Substitutions in a nanobody directed at an actinomycete carrier domain

The surface covered by the binder consists of two largely hydrophobic helical stretches and the adjoining loops of a carrier domain-containing protein from Actinomycetes. The target sequence may represent a single domain of that protein. The binder is a 122-residue nanobody, and both chains are numbered sequentially, without an antibody numbering scheme. All structures and binding effects described here are computed predictions, and none is measured.

Target sequence: MMSAQSPEAIIQAHWCDVLGVEEALPEDGFFELGGHSLLAIELLERIESELGIEIPADVLFVEGTLSAVLNAAGKAMAQ

Starting nanobody sequence: QVQLQESGGGLVQAGGSLRLSCAASGRIDDDAAMGWFRQAPGKEREFVAAVFLALDKTYNADSVKGRFTISRDNAKNTVSLQMNSLKPEDTAVYYCAAMLPTGNRDGPSWYWGQGTQVTVSS

Co-folded model of the target and the binder:
């Protein structure tokens, strides 16, 4: 059976995998959890490749939270 | 500690070009990001462009895509912003910024330059 993951679940999985954490909370900060330049590039590329969307990098660079990424992805998918 | 110094601002006619430079006087590792923000009178500071230093991956705000190009000179620890097809609405003080991750829950350290004025006349 193929697991049908929501876009949110897909993003959360990539977030956790890239950062090496077991769970992701909405207020978690990418750079507070040990993120840096290379991991930021990897996260964005994984999300964009799997979901076929573009996430503005200022979402991660300036706001930096999981909830900001999820909101940006939701907006991009509604296009 | 990192200190940032912008240069290259000035007055230019609409449709013209300017190149801003930002020199860092401290160590900036590849785990950091550098970029440009701007602030017009009476408005909030807004993102313009950034480069993530690990792979020199660049990102631009939608308002400047196709017109502005950020680049890094690794030999001089310098980032530049080439601004083409300038419009009056690009008039602002442009600030260089560096975001250095700390690897802890306090978040990254941010460093800011003093700013350089760009004025685009119609």
């Amino acid at each position: 059976m193929m697991s049908a993951q929501s876009p949110e679940a897909i993003i959360q999985a990539h977030w956790c995998d890239v950062l090496g954490v077991e769970e992701a909370l909405p207020e978690d900060g990418f750079f507070e959890l040990g993120g840096h330049s290379l991991l930021a590039i990897e996260l964005l590329e994984r999300i964009e490749s799997e979901l076929g969307i573009e996430i503005p990098a200022d979402v991660l660079f300036v706001e930096g939270t999981l909830s900001a990424v999820l909101n940006a992805a939701g907006k991009a998918m509604a296009q | 500690q990192v200190q940032l110094q912008e240069s290259g601002g000035g007055l230019v006619q609409a449709g013209g070009s300017l190149r801003l430079s930002c020199a860092a006087s401290g160590r900036i590792d590849d785990d950091a990001a550098m970029g440009w923000f701007r602030q017009a009178p009476g408005k909030e500071r807004e993102f313009v462009a950034a480069v993530f230093l690990a792979l020199d991956k660049t990102y631009n705000a939608d308002s400047v895509k196709g017109r502005f190009t950020i680049s890094r000179d690794n030999a001089k620890n310098t980032v530049s912003l080439q601004m083409n097809s300038l419009k009056p609405e690009d008039t602002a003080v442009y600030y260089c910024a560096a975001m250095l991750p700390t690897g802890n829950r306090d978040g990254p350290s941010w460093y800011w330059g003093q700013g350089t004025q760009v004025t685009v006349s119609s």

In the starting model, the binder's CDR1 and CDR2 loops meet target His36 and the helix bearing Ser37, Leu38 and Ile41. Target Phe61, in the other helical stretch, is surrounded by side chains from all three CDRs and the framework, while CDR3 also reaches target Phe31. Each variant is made from the running best, which is initially the starting design.

The first variant carries N104D in CDR3, where the asparagine only grazes target Phe31 and Glu32. Judged against the running best, N104D confers greatly diminished predicted binding and is set aside. The complex cannot be modelled with confidence. Repulsion between the new carboxylate and target Glu32 is conceivable in this version of the loop, but there is no reliable structure to support the idea.

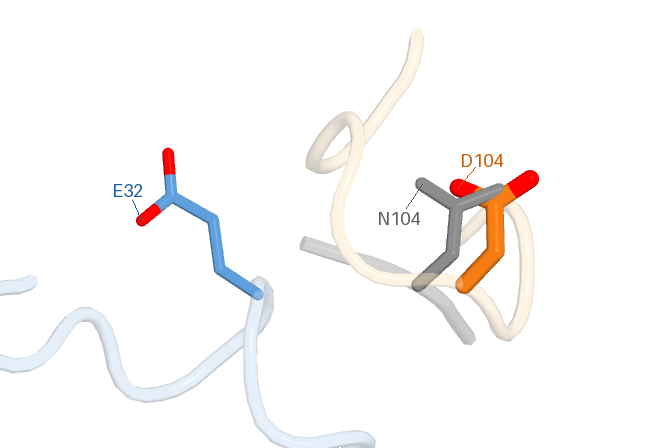
Binder substitution N104D is shown near target Glu32, with the old side chain in gray, the new one in orange and the target residue in blue. Only one of the repeated predictions is pictured each time, with dashes for its possible hydrogen bonds; only those that persist from model to model count as bonds in the text.

A50L enlarges a CDR2 alanine that rests against target Phe61. With this substitution, the predicted affinity of the binder falls, and the starting design is retained. No dependable binding geometry emerges, so it is only an inference that leucine is hard to accommodate among the side chains surrounding Phe61 in this design.

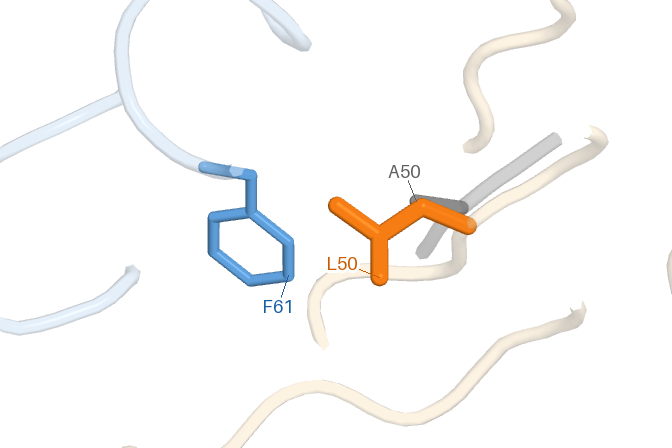
Binder substitution A50L is shown with target Phe61.

P101S replaces a CDR3 proline that lies against target His36. Much weaker binding is computed for this variant, which is dropped. Its placement on the target is uncertain. Proline both restricts the backbone and offers a nonpolar ring, and serine plausibly gives up both advantages.

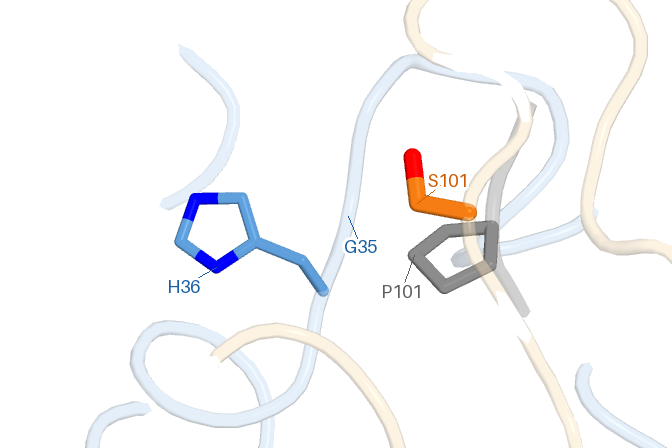
The P101S variant is laid onto the earlier design's pose, beside target Gly35 and His36.

M99R puts a positive charge in place of a CDR3 methionine that contacts target Phe31 and Phe61. One would expect this variant to bind the target more tightly, and it becomes the running best. Arg99 keeps both aromatic contacts while adding a salt bridge to target Glu32 and a hydrogen bond to the backbone of Phe61. Its long aliphatic stem probably stands in for methionine while its charged tip engages the nearby polar groups. Elsewhere, binder Thr102 gains a backbone hydrogen bond with target Phe31, and the losses include a salt bridge from binder Lys65 to target Glu54.

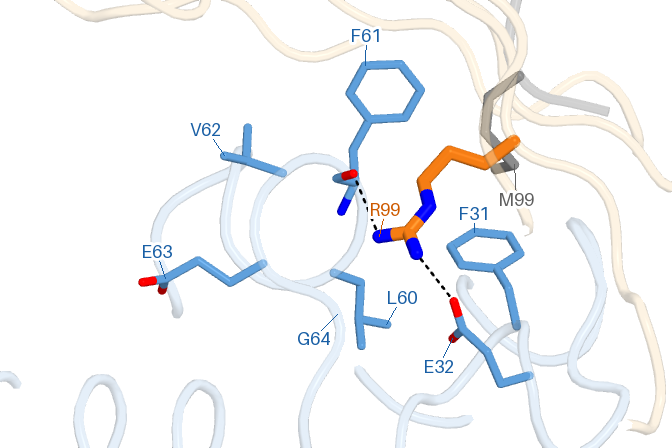
Binder substitution M99R is shown with target Phe31, Glu32 and Leu60 through Gly64.

A54L and K57V are made together in CDR2. Ala54 touches target Ser37 and Leu38 and hydrogen bonds to Ser37 through its backbone, while Lys57 leans on target Ile41. Relative to the running best, the pair confers sharply diminished binding in the prediction and is not kept. Leu54 still reaches Leu38 and Val57 still meets Ile41, but position 54 loses its hold on Ser37, and binder Phe52 and Leu55 lose some contact with the same helix. Leucine may crowd this close fit, although neither substitution is isolated.

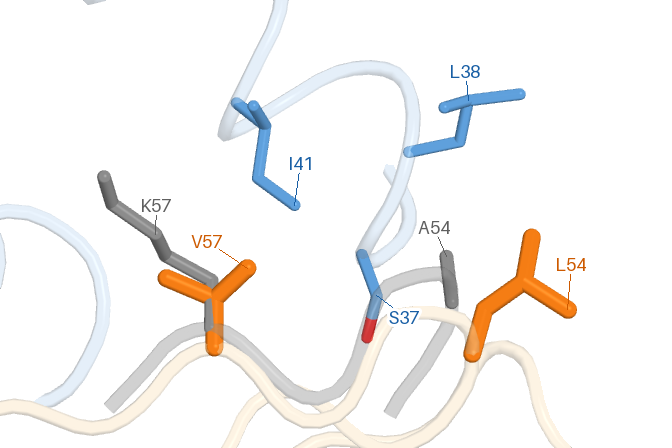
Binder substitutions A54L and K57V are shown with target Ser37, Leu38 and Ile41.

G103R and S109D alter two CDR3 residues that hydrogen bond to target Glu32, the glycine doing so backbone to backbone. With both present, the modelled affinity falls, and neither is carried forward. Arg103 merely brushes target Gly34, and Asp109 places a negative charge beside Glu32. Charge repulsion and the loss of both hydrogen bonds are likely contributors, in unknown proportions.

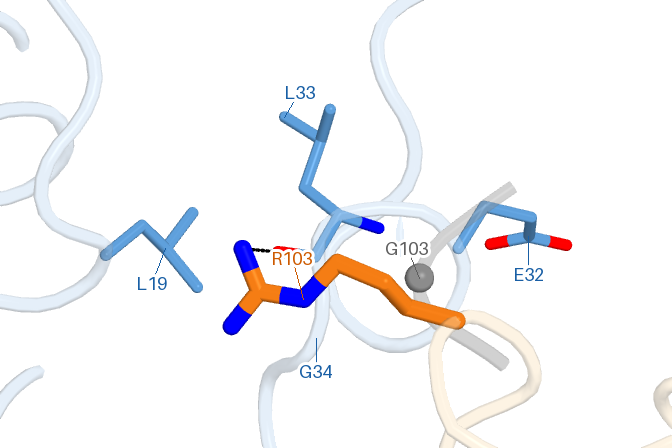
Binder substitution G103R is shown with target Leu19, Glu32, Leu33 and Gly34.

N104D is next combined with W110H, also in CDR3. In the running best, Asn104 shares a backbone hydrogen bond with target Glu32, and Trp110 lies against target Phe61 and Val62. Tighter binding is computed for the pair, and both join M99R in the running best. Asp104 preserves the backbone bond, His110 hydrogen bonds to the backbone of Phe61, and binder Arg99 gains bonds to the backbone of target Leu60 and Glu63, although binder Ser109 loses its bond to Glu32. The smaller, polar histidine may help the loop engage this stretch of main chain. However, W110H is not tested alone, and the earlier N104D variant lacked Arg99, so the credit cannot be divided.

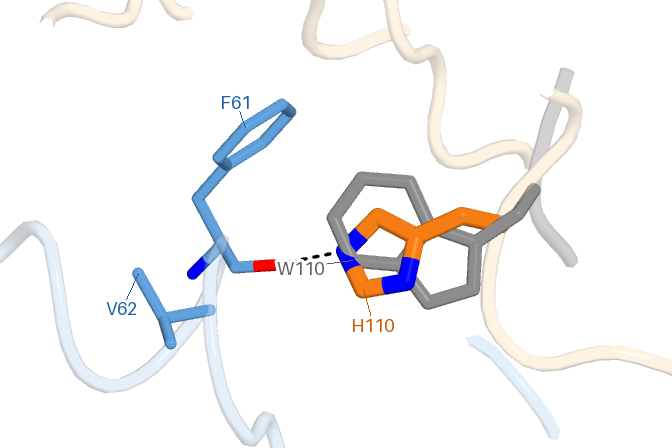
Binder substitution W110H is shown with target Phe61 and Val62.

D31T in CDR1 is paired with P101H in CDR3. Asp31 contacts target His36 and forms a backbone hydrogen bond with Ser37, while Pro101 touches target Gly34 and His36. One would expect this variant to bind more weakly than the running best, which is retained. Thr31 keeps the aspartate's contacts, and His101 adds hydrogen bonds to the backbone of target Gly34 and Gly35, while binder Phe47 and Phe52 lose contact with target Phe61. The new bonds may not repay the loss of proline's rigidity, but D31T could also contribute.

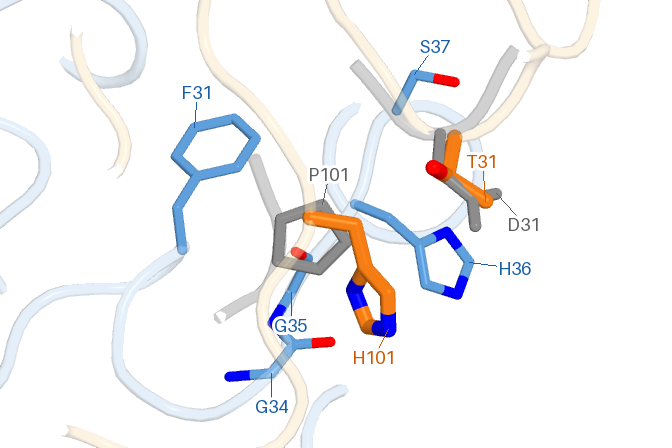
Binder substitutions P101H and D31T are shown with target Phe31 and Gly34 through Ser37.

L100D introduces a carboxylate at a CDR3 leucine that has only marginal contact with target Phe31. Judged against the running best, it confers greatly diminished predicted binding and is discarded. Asp100 makes no persistent contact with the target, and binder Phe47 and Phe52 again part from target Phe61. The small direct contact does not explain so large an effect. Leucine may help to shape CDR3, or added negative charge may be unfavorable near this acidic target.

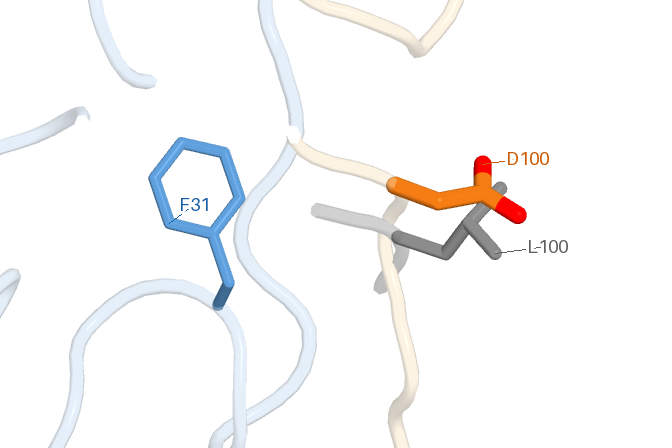
Binder substitution L100D is shown with target Phe31.

A50Y places an aromatic ring at the CDR2 alanine adjoining target Phe61. With A50Y, the predicted affinity falls, and alanine stays. Tyr50 touches target Ala57, Asp58 and Phe61 and hydrogen bonds to the backbone of Ala57, while binder Phe52 loses contact with Phe61. Despite its additional contacts, tyrosine may be too bulky or too polar for this site.

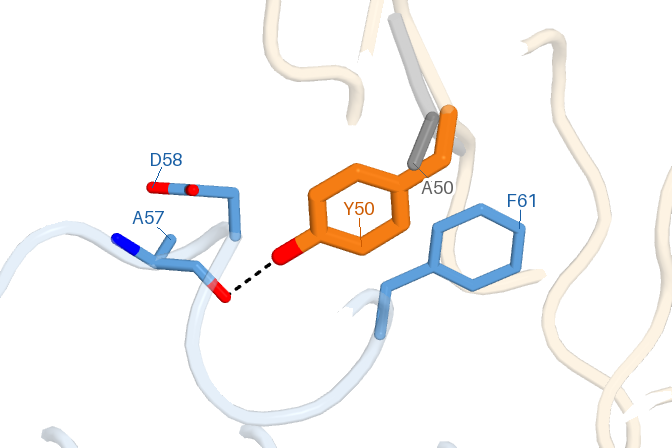
Binder substitution A50Y is shown with target Ala57, Asp58 and Phe61.

D31G in CDR1 is combined with the CDR3 reversion D104N. Asp31 rests against target His36, and the two aspartates make backbone hydrogen bonds with target Ser37 and Glu32, respectively. The computation gives weaker binding, so both aspartates remain. The backbone bonds survive in the variant, but Gly31 no longer touches His36, and binder Leu53 loses its bond to Ser37. Glycine may loosen this part of the interface, though its effect cannot be separated from that of the reversion.

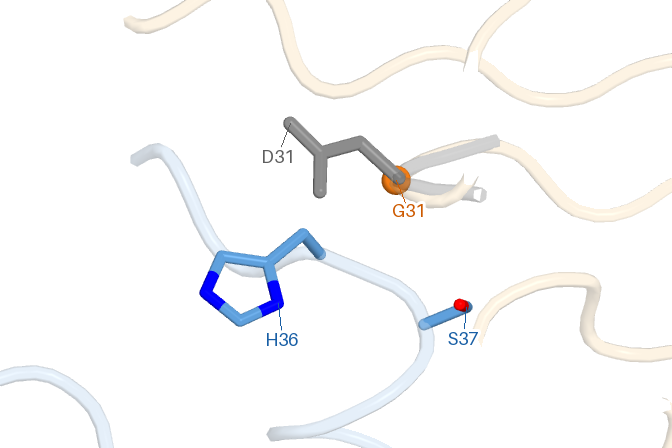
Binder substitution D31G is shown with target His36 and Ser37.

A50L is now made in the design carrying M99R, N104D and W110H, where Ala50 still contacts target Phe61. This variant is expected to bind more tightly than the running best and takes its place. Leu50 spans target Ala57, Asp58 and Phe61, while binder Phe52 exchanges Phe61 for target Leu44 and Ala57. Similar shifts of Phe52 occur in less favorable variants, so better filling of the space by leucine is the likelier explanation. Because A50L is unfavorable in the starting design, its benefit appears to depend on the intervening CDR3 substitutions.

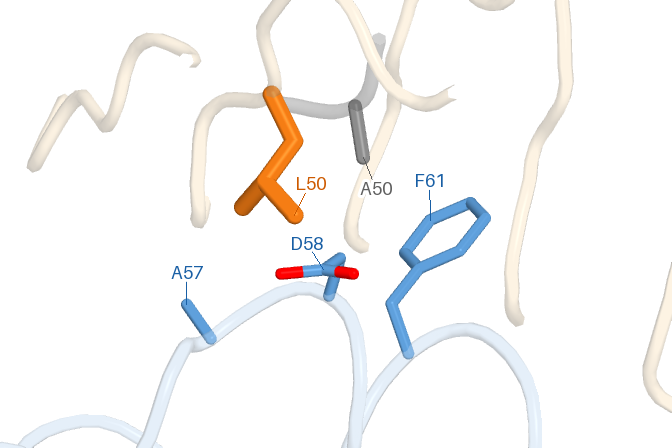
Binder substitution A50L is shown with target Ala57, Asp58 and Phe61.

S109T adds a methyl group to a CDR3 serine that, in the running best, once more hydrogen bonds to target Glu32. The substitution confers essentially no change in predicted binding and is not adopted. Thr109 keeps the bond and also nestles against Glu32, suggesting that the hydroxyl group is the useful feature and the methyl adds little.

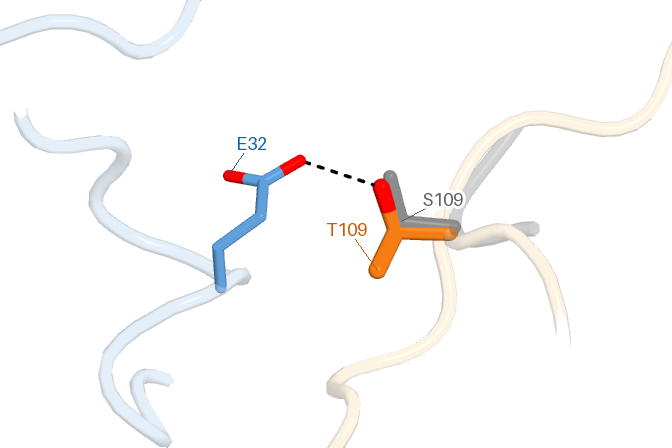
Binder substitution S109T is shown with target Glu32.

R99I puts a branched hydrophobic residue in place of the CDR3 arginine, which touches target Phe31 and Phe61, pairs with Glu32 and bonds to the Phe61 backbone. With R99I, the modelled affinity falls steeply, and arginine is kept. No reliable complex is obtained. Isoleucine is shorter and can form neither side-chain polar interaction, which probably accounts for the loss.

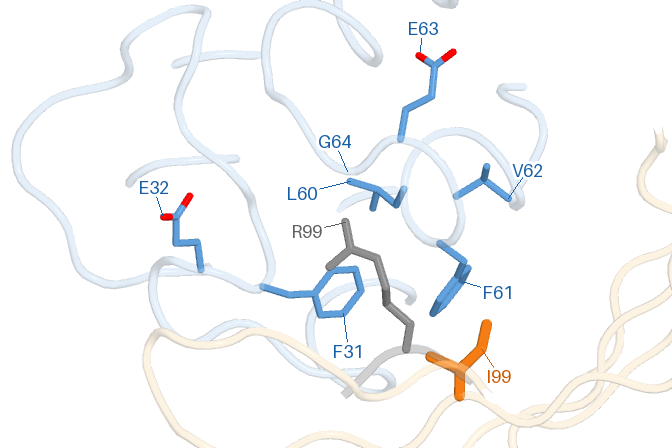
Binder substitution R99I is shown with target Phe31, Glu32 and Leu60 through Gly64.

G103I adds a side chain at a CDR3 glycine that now only skims target Phe31. Computed binding is about unaltered, and the running best stands. Ile103 finds no lasting partner on the target, so this position appears to tolerate bulk without profiting from it.

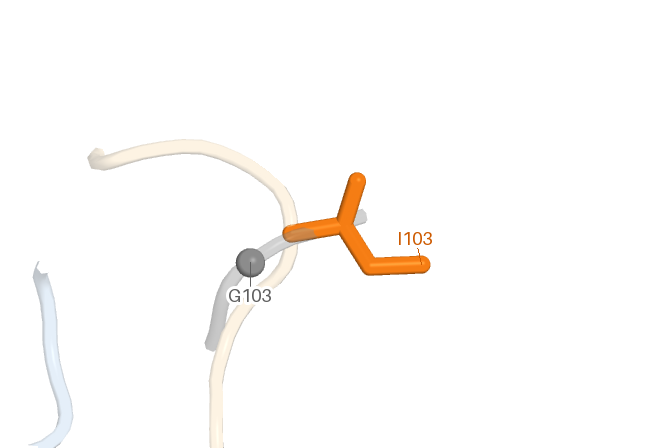
Binder substitution G103I is shown, with no target residue near enough to be drawn.

F52T and A54L are combined in CDR2. Phe52 covers target Ser37, Ala40, Ile41, Leu44 and Ala57, while Ala54 sits against Ser37 and Leu38 with its backbone bonded to Ser37. One would expect this variant to bind far more weakly than the running best, and it is dropped. Its binding geometry is unresolved. Threonine is unlikely to replace the broad nonpolar surface of the ring, and leucine may crowd the helix, but their separate effects are unknown.

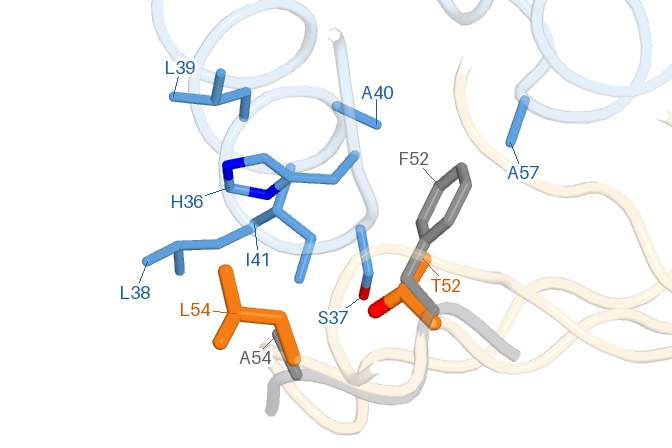
The variant with F52T and A54L is laid onto the earlier design's pose, beside target His36 through Ile41 and Ala57.

T102S removes a methyl group from a CDR3 threonine whose backbone hydrogen bonds to that of target Phe31. Judged against the running best, it confers no appreciable change in predicted binding, and threonine stays. Ser102 makes the same bond, consistent with a main-chain interaction that has little need of the methyl group.

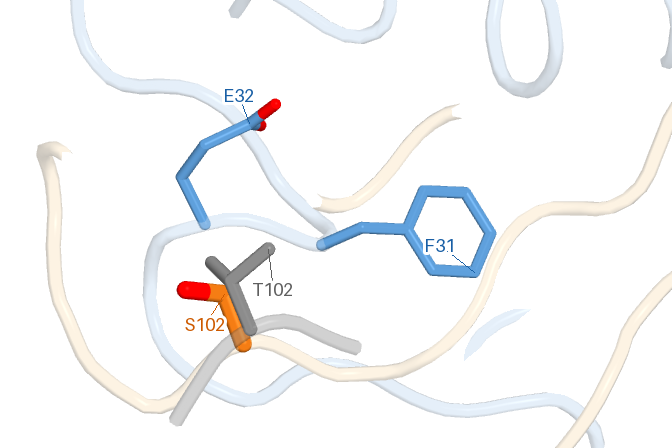
Binder substitution T102S is shown with target Phe31 and Glu32.

R99G removes the CDR3 side chain that bridges target Phe31, Glu32 and Phe61. With R99G, the predicted affinity falls greatly, and the substitution is rejected. Gly99 scarcely reaches the two rings, and both the salt bridge and the hydrogen bond to the Phe61 backbone disappear. Binder His110 comes to rest against Phe61 but loses its bond to the backbone of target Val62. Together with the methionine and isoleucine results, this suggests that the position benefits from both length and a positively charged tip.

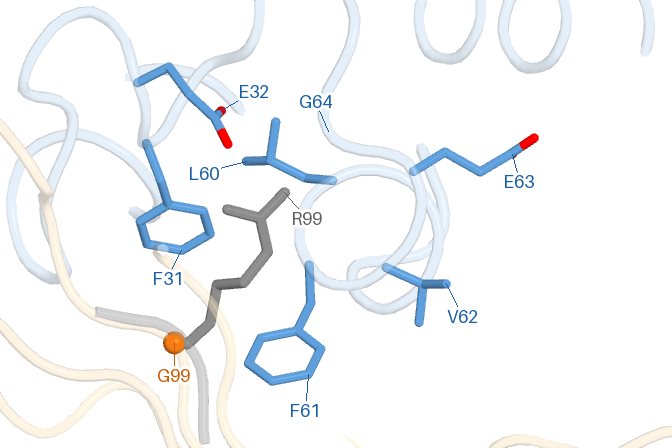
Binder substitution R99G is shown with target Phe31, Glu32 and Leu60 through Gly64.

The best design overall carries A50L, M99R, N104D and W110H. It is predicted to bind far more tightly than the starting nanobody, and its interface is modelled with confidence.

Final nanobody sequence: QVQLQESGGGLVQAGGSLRLSCAASGRIDDDAAMGWFRQAPGKEREFVALVFLALDKTYNADSVKGRFTISRDNAKNTVSLQMNSLKPEDTAVYYCAARLPTGDRDGPSHYWGQGTQVTVSS

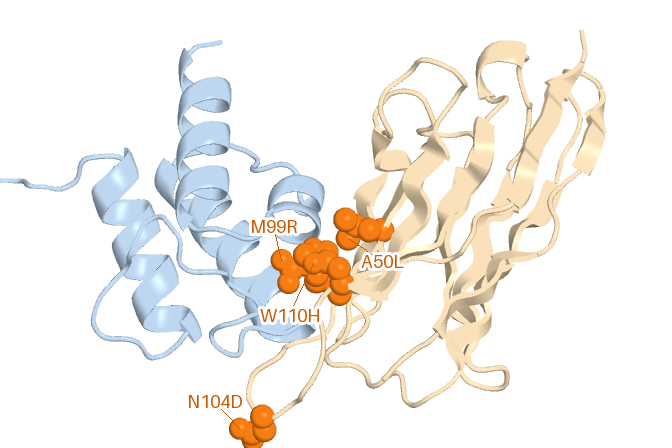
The whole final complex is shown with the target in pale blue, the binder in pale orange and the side chains that differ from the start as orange spheres.

The predictions favor a binder that surrounds target Phe61 with nonpolar groups while satisfying the polar groups beside it. The clearest preference is for arginine at binder position 99, which reaches target Phe31 and Phe61 and pairs with Glu32. Binder Ala33, Phe37 and Ala97 line the same site. Leucine is favored at position 50 once Arg99, Asp104 and His110 are present, the last two being supported only as a pair. Along the target helix from Ser37 to Leu44, the favored designs keep an aromatic residue at binder position 52 and a small one at 54, although this evidence also comes from paired substitutions.

Within CDR3, the predictions favor retaining Leu100 and Pro101, accept serine or threonine at positions 102 and 109, and tolerate isoleucine at 103. They disfavor short or uncharged residues at 99, tyrosine at 50, aspartate at 100 and, less certainly, aspartate at 109 beside target Glu32. Additional contacts alone do not ensure tighter predicted binding, and a substitution that is disfavored in one design can merit another test after the surrounding interface has changed.